# Reading a nanobody interface with a DnaD domain-containing protein

The starting design is a nanobody that rests all three CDR loops against helices and loops of its target, a DnaD domain-containing protein from Bacillaceae.

Target sequence: MVEAKKELSLIEYCKYATPTEVLKAATNGNVRGLDMLALRMVMARNKLPVEVVNVMIVYFFKTFANTVYDRNDLLKIYDHWLKHNVQTFVQAKQMTATDIHTILKKTDPA

Starting nanobody: ELQLVESGGGLVQAGGSLTVSCAASGSISSFALMGWSRQAPGKERELVAEILDDGSPNYADTVKGRFTISRDNAKNTLYLQMNSLKPEDTAMYYCAAVSPSSGRGKFYDYWGQGTQVTVSG

Co-folded model of the target and the binder:
Amino acid sequence: MVEAKKELSLIEYCKYATPTEVLKAATNGNVRGLDMLALRMVMARNKLPVEVVNVMIVYFFKTFANTVYDRNDLLKIYDHWLKHNVQTFVQAKQMTATDIHTILKKTDPA
Amino acid sequence: ELQLVESGGGLVQAGGSLTVSCAASGSISSFALMGWSRQAPGKERELVAEILDDGSPNYADTVKGRFTISRDNAKNTLYLQMNSLKPEDTAMYYCAAVSPSSGRGKFYDYWGQGTQVTVSG
Repeated sequence: MVEAKKELSLIEYCKYATPTEVLKAATNGNVRGLDMLALRMVMARNKLPVEVVNVMIVYFFKTFANTVYDRNDLLKIYDHWLKHNVQTFVQAKQMTATDIHTILKKTDPA
Repeated sequence: ELQLVESGGGLVQAGGSLTVSCAASGSISSFALMGWSRQAPGKERELVAEILDDGSPNYADTVKGRFTISRDNAKNTLYLQMNSLKPEDTAMYYCAAVSPSSGRGKFYDYWGQGTQVTVSG
């Protein structure tokens, strides 16, 4: 599977898959306990549609898969998208055009 | 403050088995994630095994099929059963935990001092 085609396939996958399935795909099958814990935290919020959460998983783990990350940063993205009324797959895709570090810096003190 | 204390390390022959334990000074029932990491001399610390509060385990590829992680909430203890040990498993083994209510999300919130496992032969 070609890398560019794989990313397009992964975004389309968000329409059908469970959040756990998307997480497995976004981490290339290397799901850690920390990743599952982060996912459980956002799913417990239960405020955004599943397909929006799926796009958020792809967006976050594109940068943070297989790295040491702050799992609260995934919650910051969640709350940012909720504040901006991200309720559809198309709106979620549009949000991914912004560099994730721009959002994380704006939601942290200084 | 919660303390984690590892025990059960020692010298074992290649192909042998060993169980290391991690005793907590308080209840572990609220820990969302517990795990074992190891560090060999001159190497980076690596994750070996993790277990979620629902009992779901995750293993590093290098130990999968040989090691089993378990937790006993009644005894406030985390275990790592190590079978078919190899010289490459020689390391200091550290216990770690994450609570659901932790404000820090970067790493495991709590760490032990480690227990040495040495595999000869």

Numbering is sequential along each chain, not by an antibody scheme. In CDR1, A32 and L33 touch target L37 and G33, respectively. In CDR2, E50 and N58 hydrogen-bond to the target backbone, L52 meets target M36, and D53 forms a salt bridge with target R40. CDR3 runs along target V68, D70 and R71.

All structures and changes in binding here are computed, not measured. Each step is compared with the baseline, the best design so far.

## Step 1: R104→W and K106→W

Q: In CDR3, R104 grazes target N72 and K106 rests on target D70. What if both become tryptophan?

A: The pair is computed to be unfavorable, and no reliable pose emerges. Added bulk or lost positive charge near target D70 could be responsible.

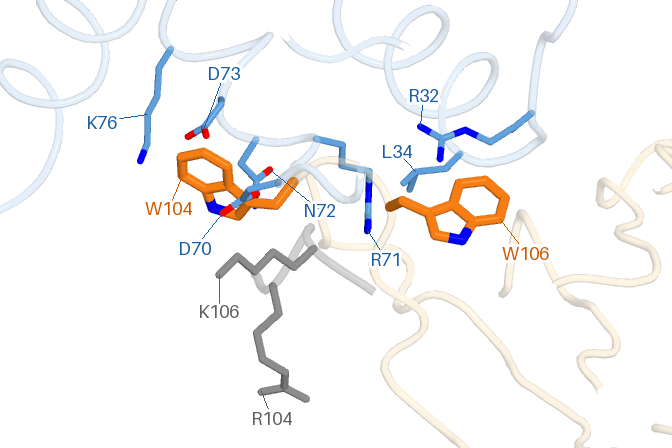
R104→W and K106→W overlaid on the earlier pose, with old side chains gray, new ones orange and target residues, including D70 and N72, blue. In every panel, a dashed line is a polar contact in that particular model; the text goes by what most predictions agree on, which may be fewer bonds.

## Step 2: S99→D

Q: The backbone of CDR3's S99 hydrogen-bonds to target R71. How does aspartate fare here?

A: It is a predicted gain and becomes the baseline. D99 has no stable target contact, but target R71 now bonds to binder F107's backbone and forms a salt bridge with binder D109, while binder E50 settles against target G33. The benefit seems indirect, perhaps through loop rearrangement.

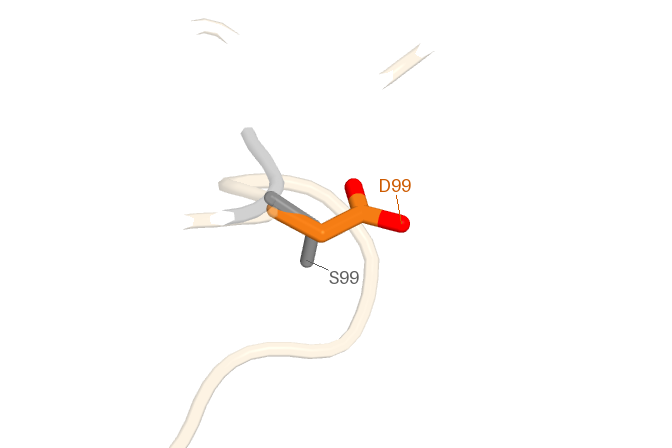
S99→D, with no target residue near enough to draw.

## Step 3: E50→M and F107→R

Q: CDR2's E50 hydrogen-bonds to the backbone of target G33 and L34. CDR3's F107 touches target L34 and V68, its backbone bonding to target R71. What do methionine and arginine do?

A: The calculation strongly disfavors them and cannot place the binder reliably. Methionine lacks the hydrogen-bonding carboxylate, and arginine may repel nearby target arginines; either could matter.

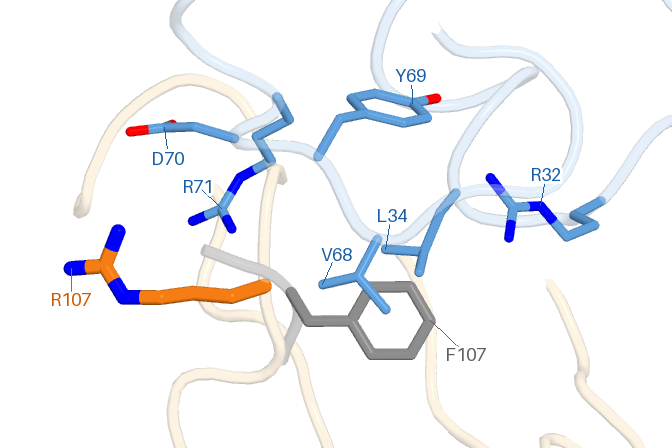
F107→R overlaid on the earlier pose, near target R32, V68 and R71.

## Step 4: L52→Q

Q: CDR2's L52 only brushes target G33, M36 and R40. What follows from glutamine?

A: The predicted loss is large, and the pose becomes uncertain. Even light contact near target M36 may call for a nonpolar side chain.

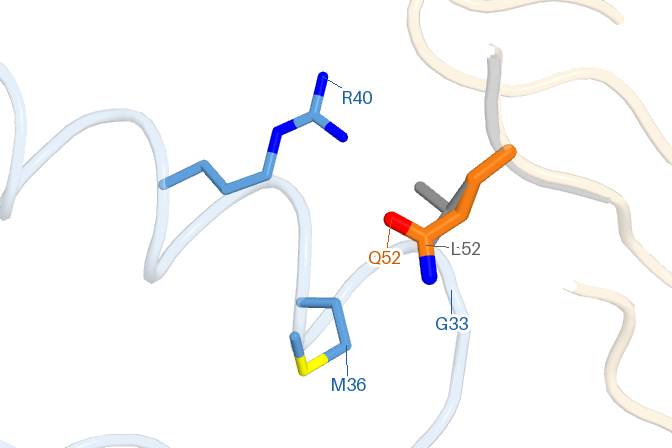
L52→Q overlaid on the earlier pose, beside target G33, M36 and R40.

## Step 5: L52→I and F107→W

Q: Binder L52 skims target M36, and binder F107 lies against target L34 and V68. What if both change but stay hydrophobic?

A: The variant is much less likely to bind, by the model, and has no dependable pose. Shape may matter, since isoleucine branches earlier and tryptophan is larger, but their effects cannot be separated.

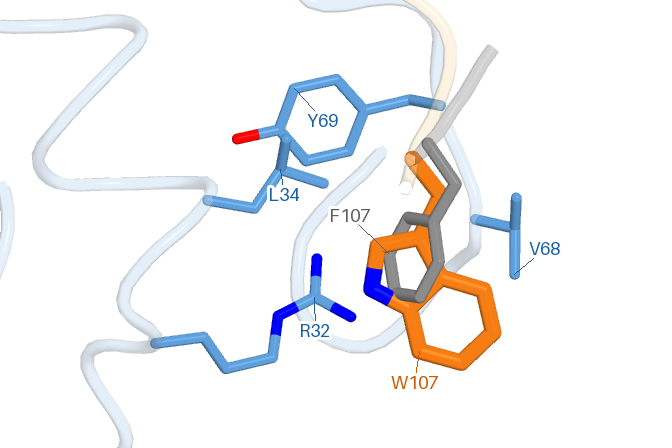
F107→W, with target R32, L34, V68 and Y69.

## Step 6: E50→D and K106→R

Q: Binder E50 bonds to the backbone of target G33 and L34, and binder K106 contacts target D70. How do two charge-preserving substitutions fare?

A: They are favored by the calculation, and both enter the baseline. D50 keeps the bond to target G33, R106 lightly touches target D70 and R71, and binder L52 closes onto target G33. The shorter acid may seat CDR2 better, though either substitution could deserve the credit.

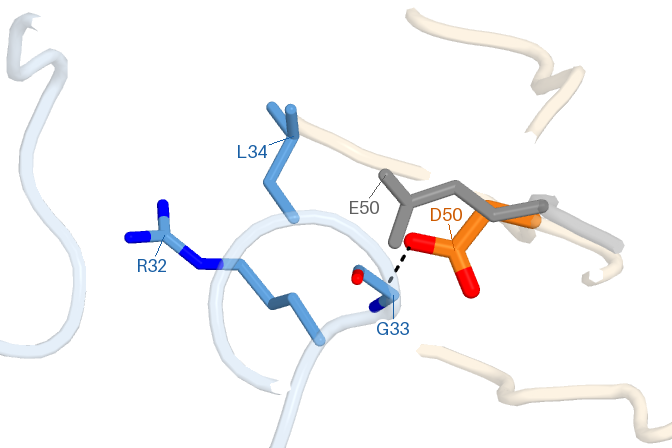
E50→D, with target R32, G33 and L34.

## Step 7: D50→L and N58→P

Q: In CDR2, D50 bonds to target G33's backbone, while N58 grazes target V31, R32 and G33. What about leucine and proline?

A: This pair is computed to be very unfavorable, leaving no trustworthy pose. Leucine cannot make the side-chain hydrogen bond, and proline may distort the binder's backbone.

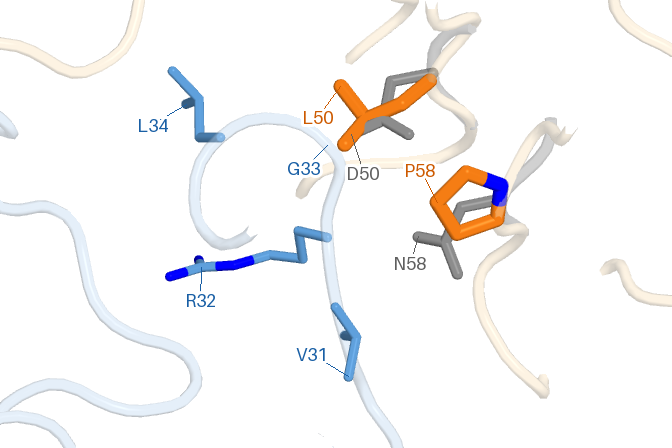
D50→L and N58→P overlaid on the earlier pose, along target V31 to L34.

## Step 8: L33→H and D54→K

Q: CDR1's L33 sits against target G33 and L34; CDR2's D54 has no lasting target contact. What do histidine and lysine bring?

A: They bring a large predicted loss and an unresolved pose. Histidine may be too polar for its patch, or lysine may repel target R40.

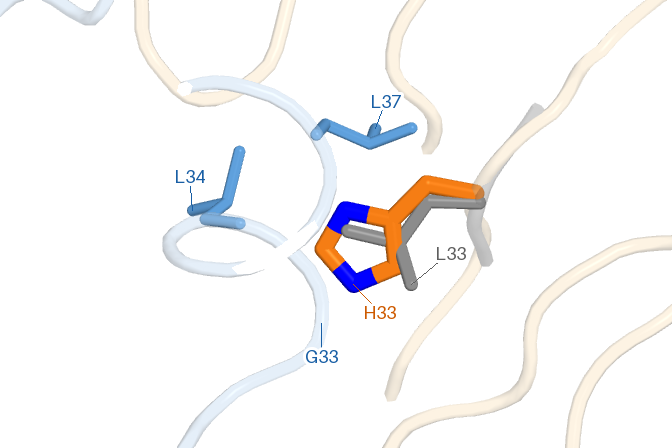
L33→H overlaid on the earlier pose, near target G33, L34 and L37.

## Step 9: L52→F

Q: Binder L52 now contacts target G33 and M36. How does an aromatic ring compare?

A: It is strongly disfavored by the calculation. Yet F52 keeps those contacts and adds target L37 and R40, while binder G105 gains a backbone bond with target R71. The contacts do not explain this result.

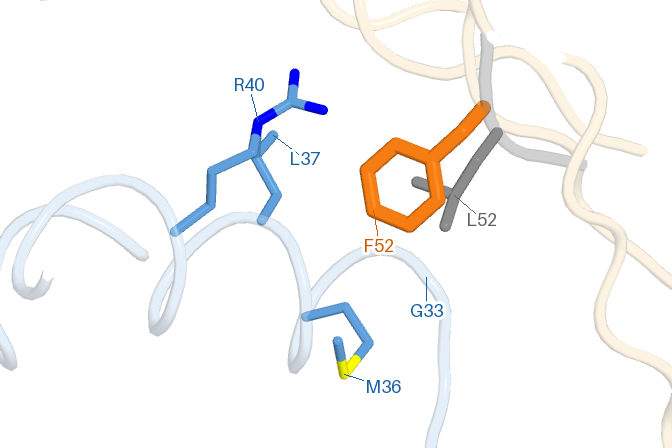
L52→F, with target G33, M36, L37 and R40.

## Step 10: G105→Y and Y108→V

Q: In CDR3, G105 brushes target D70, R71 and N72, and Y108 leans on target L34. What if the first grows and the second shrinks?

A: Binding becomes far less likely, by the model. Y105 only grazes target D70, and V108 holds no steady contact. Lost packing or reduced loop flexibility could explain it.

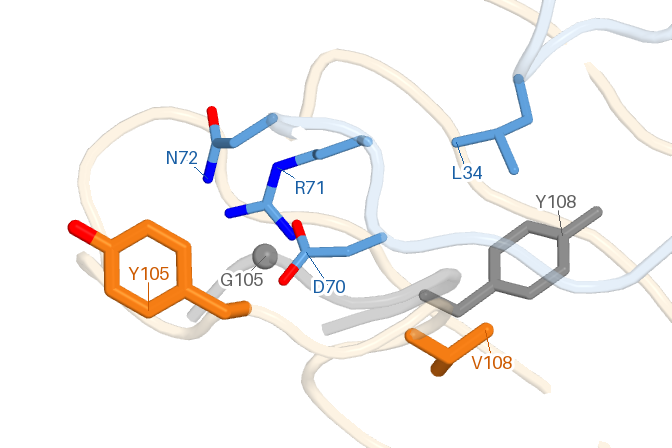
G105→Y and Y108→V, with target L34, D70, R71 and N72.

## Step 11: A32→I

Q: CDR1's A32 touches target L37. What does a larger hydrophobic side chain do?

A: The result is a predicted loss. I32 still meets target L37, but binder F107 trades target L34 for target D70. The extra bulk may shift how the nanobody sits.

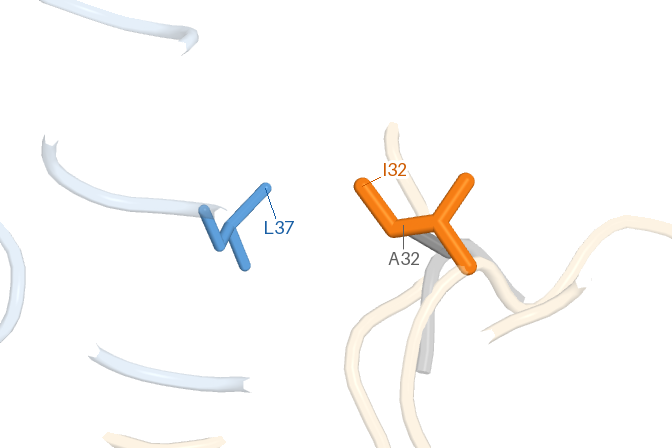
A32→I beside target L37.

## Step 12: A32→I and L52→Y

Q: Binder A32 meets target L37, and binder L52 meets target G33 and M36. What if both are enlarged?

A: The combination is computed to be very unfavorable. I32 keeps its contact and Y52 hydrogen-bonds to target G33's backbone, but packing on target M36 and binder D53's salt bridge to target R40 disappear. Since A32→I alone costs less, tyrosine probably adds to the loss, despite new contacts elsewhere.

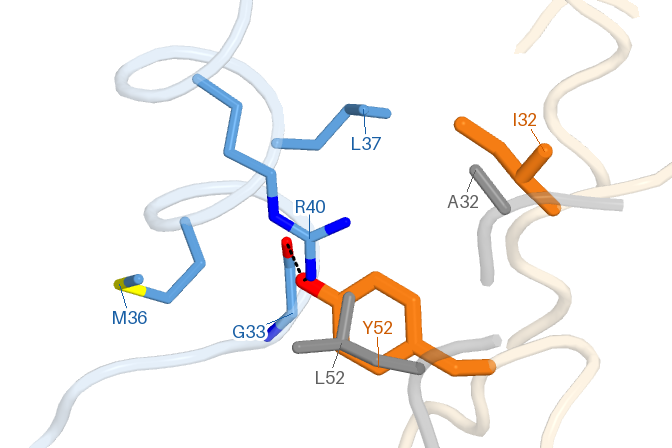
A32→I and L52→Y, with target G33, M36, L37 and R40.

## Step 13: F107→D

Q: Binder F107 rests on target L34 and V68, its backbone bonded to target R71. What happens with a small acid instead?

A: The predicted gain is large, making this the baseline. D107 retains target V68 and R71, and the CDR3 backbone gains bonds from G103 to target N72 and from R104 and G105 to target R71. Binder D109 loses its salt bridge, and binder L52 leaves target G33. Aspartate may suit the nearby target arginines and let the loop lie closer.

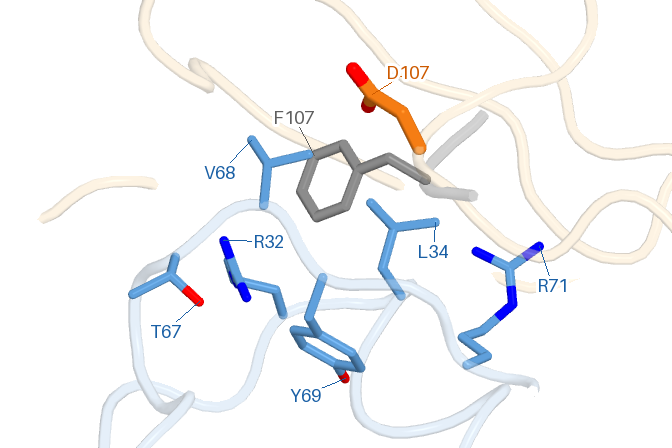
F107→D, with target R32, L34, V68 and R71.

## Step 14: L33→I and R104→N

Q: Binder L33 nestles against target G33, L34 and L37, and binder R104's backbone bonds to target R71. How do isoleucine and asparagine compare?

A: The calculation strongly disfavors them. Both keep their contacts, but binder L52 and V98 lose target L37, and binder D54 loses the salt bridge it now makes with target R40. Either substitution may unsettle its neighbors.

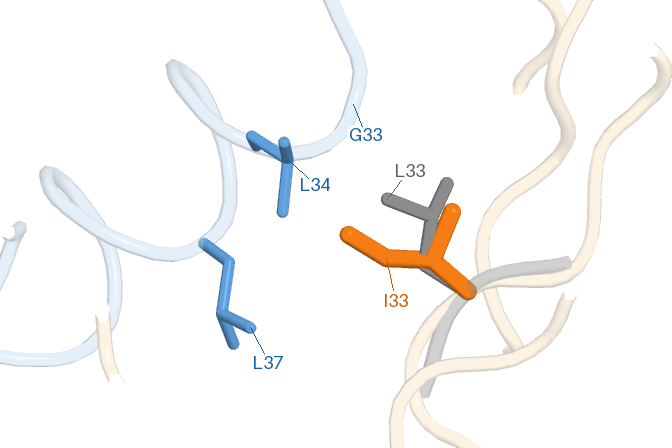
L33→I, with target G33, L34 and L37.

## Step 15: L33→Y and G103→S

Q: Binder L33 contacts target G33, L34 and L37, while CDR3's G103 bonds through its backbone to target N72. What about tyrosine and serine?

A: A large predicted loss follows, with no clear pose. Tyrosine may crowd the target helix, though serine could also contribute.

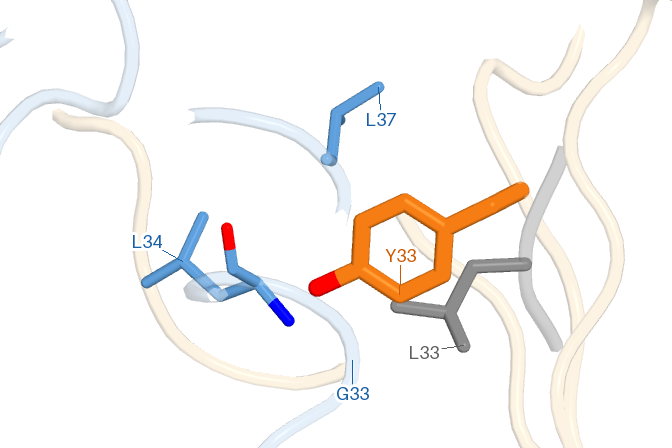
L33→Y, with target G33, L34 and L37.

## Step 16: G103→N

Q: Binder G103 reaches target N72 through its backbone. What does adding an amide side chain do?

A: Predicted binding is essentially unchanged, so the baseline keeps glycine. N103 preserves the bond, presumably because it needs no particular side chain, although binder R104 loses its bond to target R71.

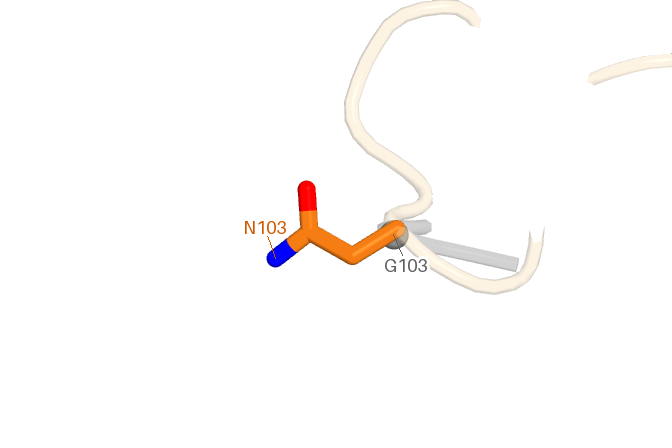
G103→N, with no target residue near enough to draw.

## Step 17: R106→L and Y108→N

Q: Binder R106 lies against target V68 and D70, and binder Y108 against target L34. How do leucine and asparagine fare?

A: They are computed to be highly unfavorable. L106 merely skims the target loop, and N108 has no stable contact. Binder L52 also loses target L37, and binder D54 loses target R40, suggesting that CDR3 packing helps position CDR2.

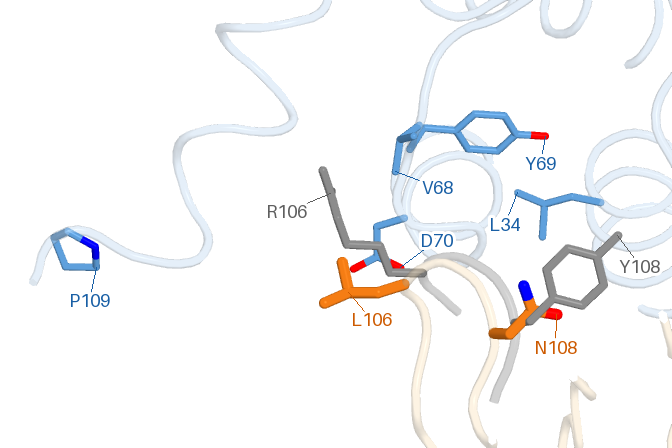
R106→L and Y108→N, with target L34, V68, Y69 and D70.

## Step 18: Y108→L

Q: Binder Y108 presses on target L34. What if it alone becomes leucine?

A: The variant is less likely to bind, by the model. L108 hardly reaches target L34, binder L33 and L52 lose target L37, and binder G103 loses target N72. Bonds gained to target Y69 and R71 apparently cannot replace the ring's reach.

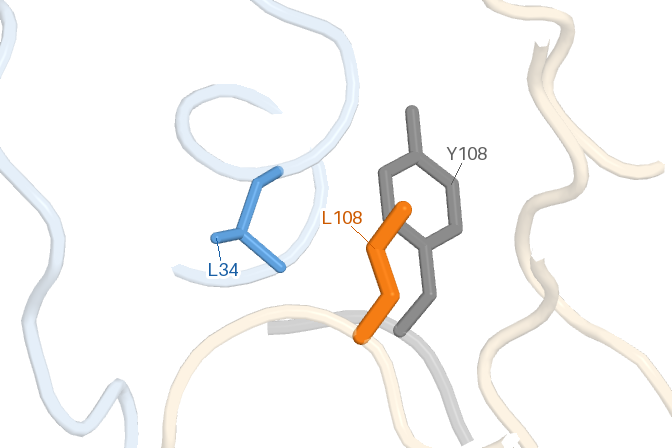
Y108→L beside target L34.

## Step 19: R106→E and Y108→G

Q: Binder R106 touches target V68 and D70, and binder Y108 touches target L34. What comes of reversing the charge and removing the ring?

A: The calculation strongly disfavors this pair. The pose changes, and neither new residue keeps a target contact. Repulsion from target D70 and lost packing are both plausible causes.

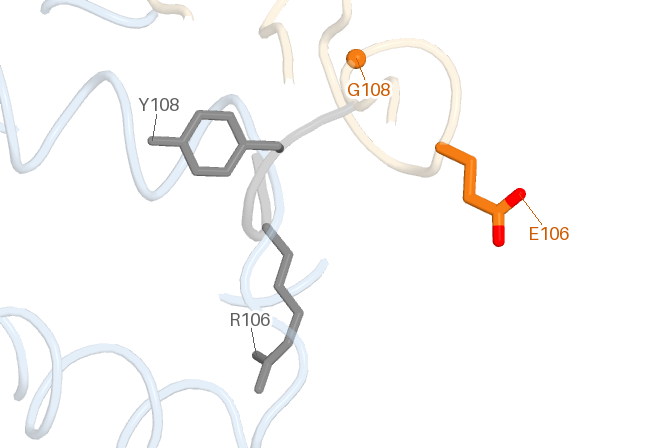
R106→E and Y108→G, with the earlier binder overlaid on the variant's pose and no target residue near enough to draw.

## What this target wants from a binder

The best design comes from step 13 and carries E50→D, S99→D, K106→R and F107→D. It has a confidently modelled interface and is predicted to be far more likely to bind than the start.

Final nanobody: ELQLVESGGGLVQAGGSLTVSCAASGSISSFALMGWSRQAPGKERELVADILDDGSPNYADTVKGRFTISRDNAKNTLYLQMNSLKPEDTAMYYCAAVDPSSGRGRDYDYWGQGTQVTVSG

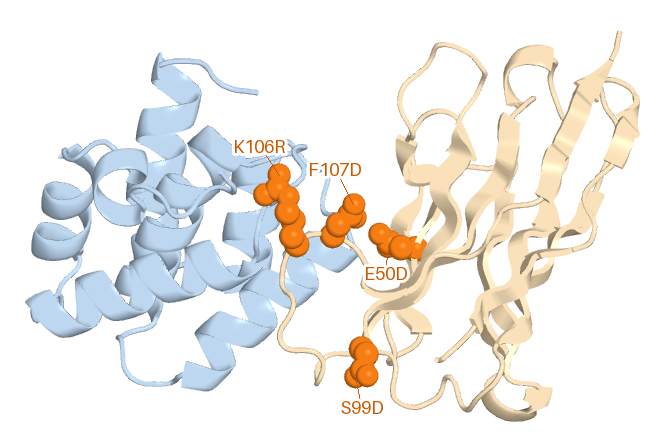
The final complex, with the target pale blue, the binder pale orange and side chains that differ from the start as orange spheres.

Against target G33, L34, M36 and L37, the predictions favor closely fitted hydrophobic packing from the binder: small A32, leucines at 33 and 52, and aromatic Y108, supported by V98. Binder acids border this patch, with D50 bonding to target G33's backbone and D53 and D54 pairing with target R40.

Along target V68 to N72, the predictions favor a CDR3 that hydrogen-bonds through its backbone. Aspartates at binder 99 and 107 each give a computed gain, binder R106 lies beside target D70, and binder 103 tolerates asparagine.

The calculations argue against glutamine or aromatic rings at binder 52, isoleucine at 32 and leucine at 108. They also disfavor replacing binder L33 or removing the acid at 50 or the positive charge at 106, though that evidence comes only from paired substitutions.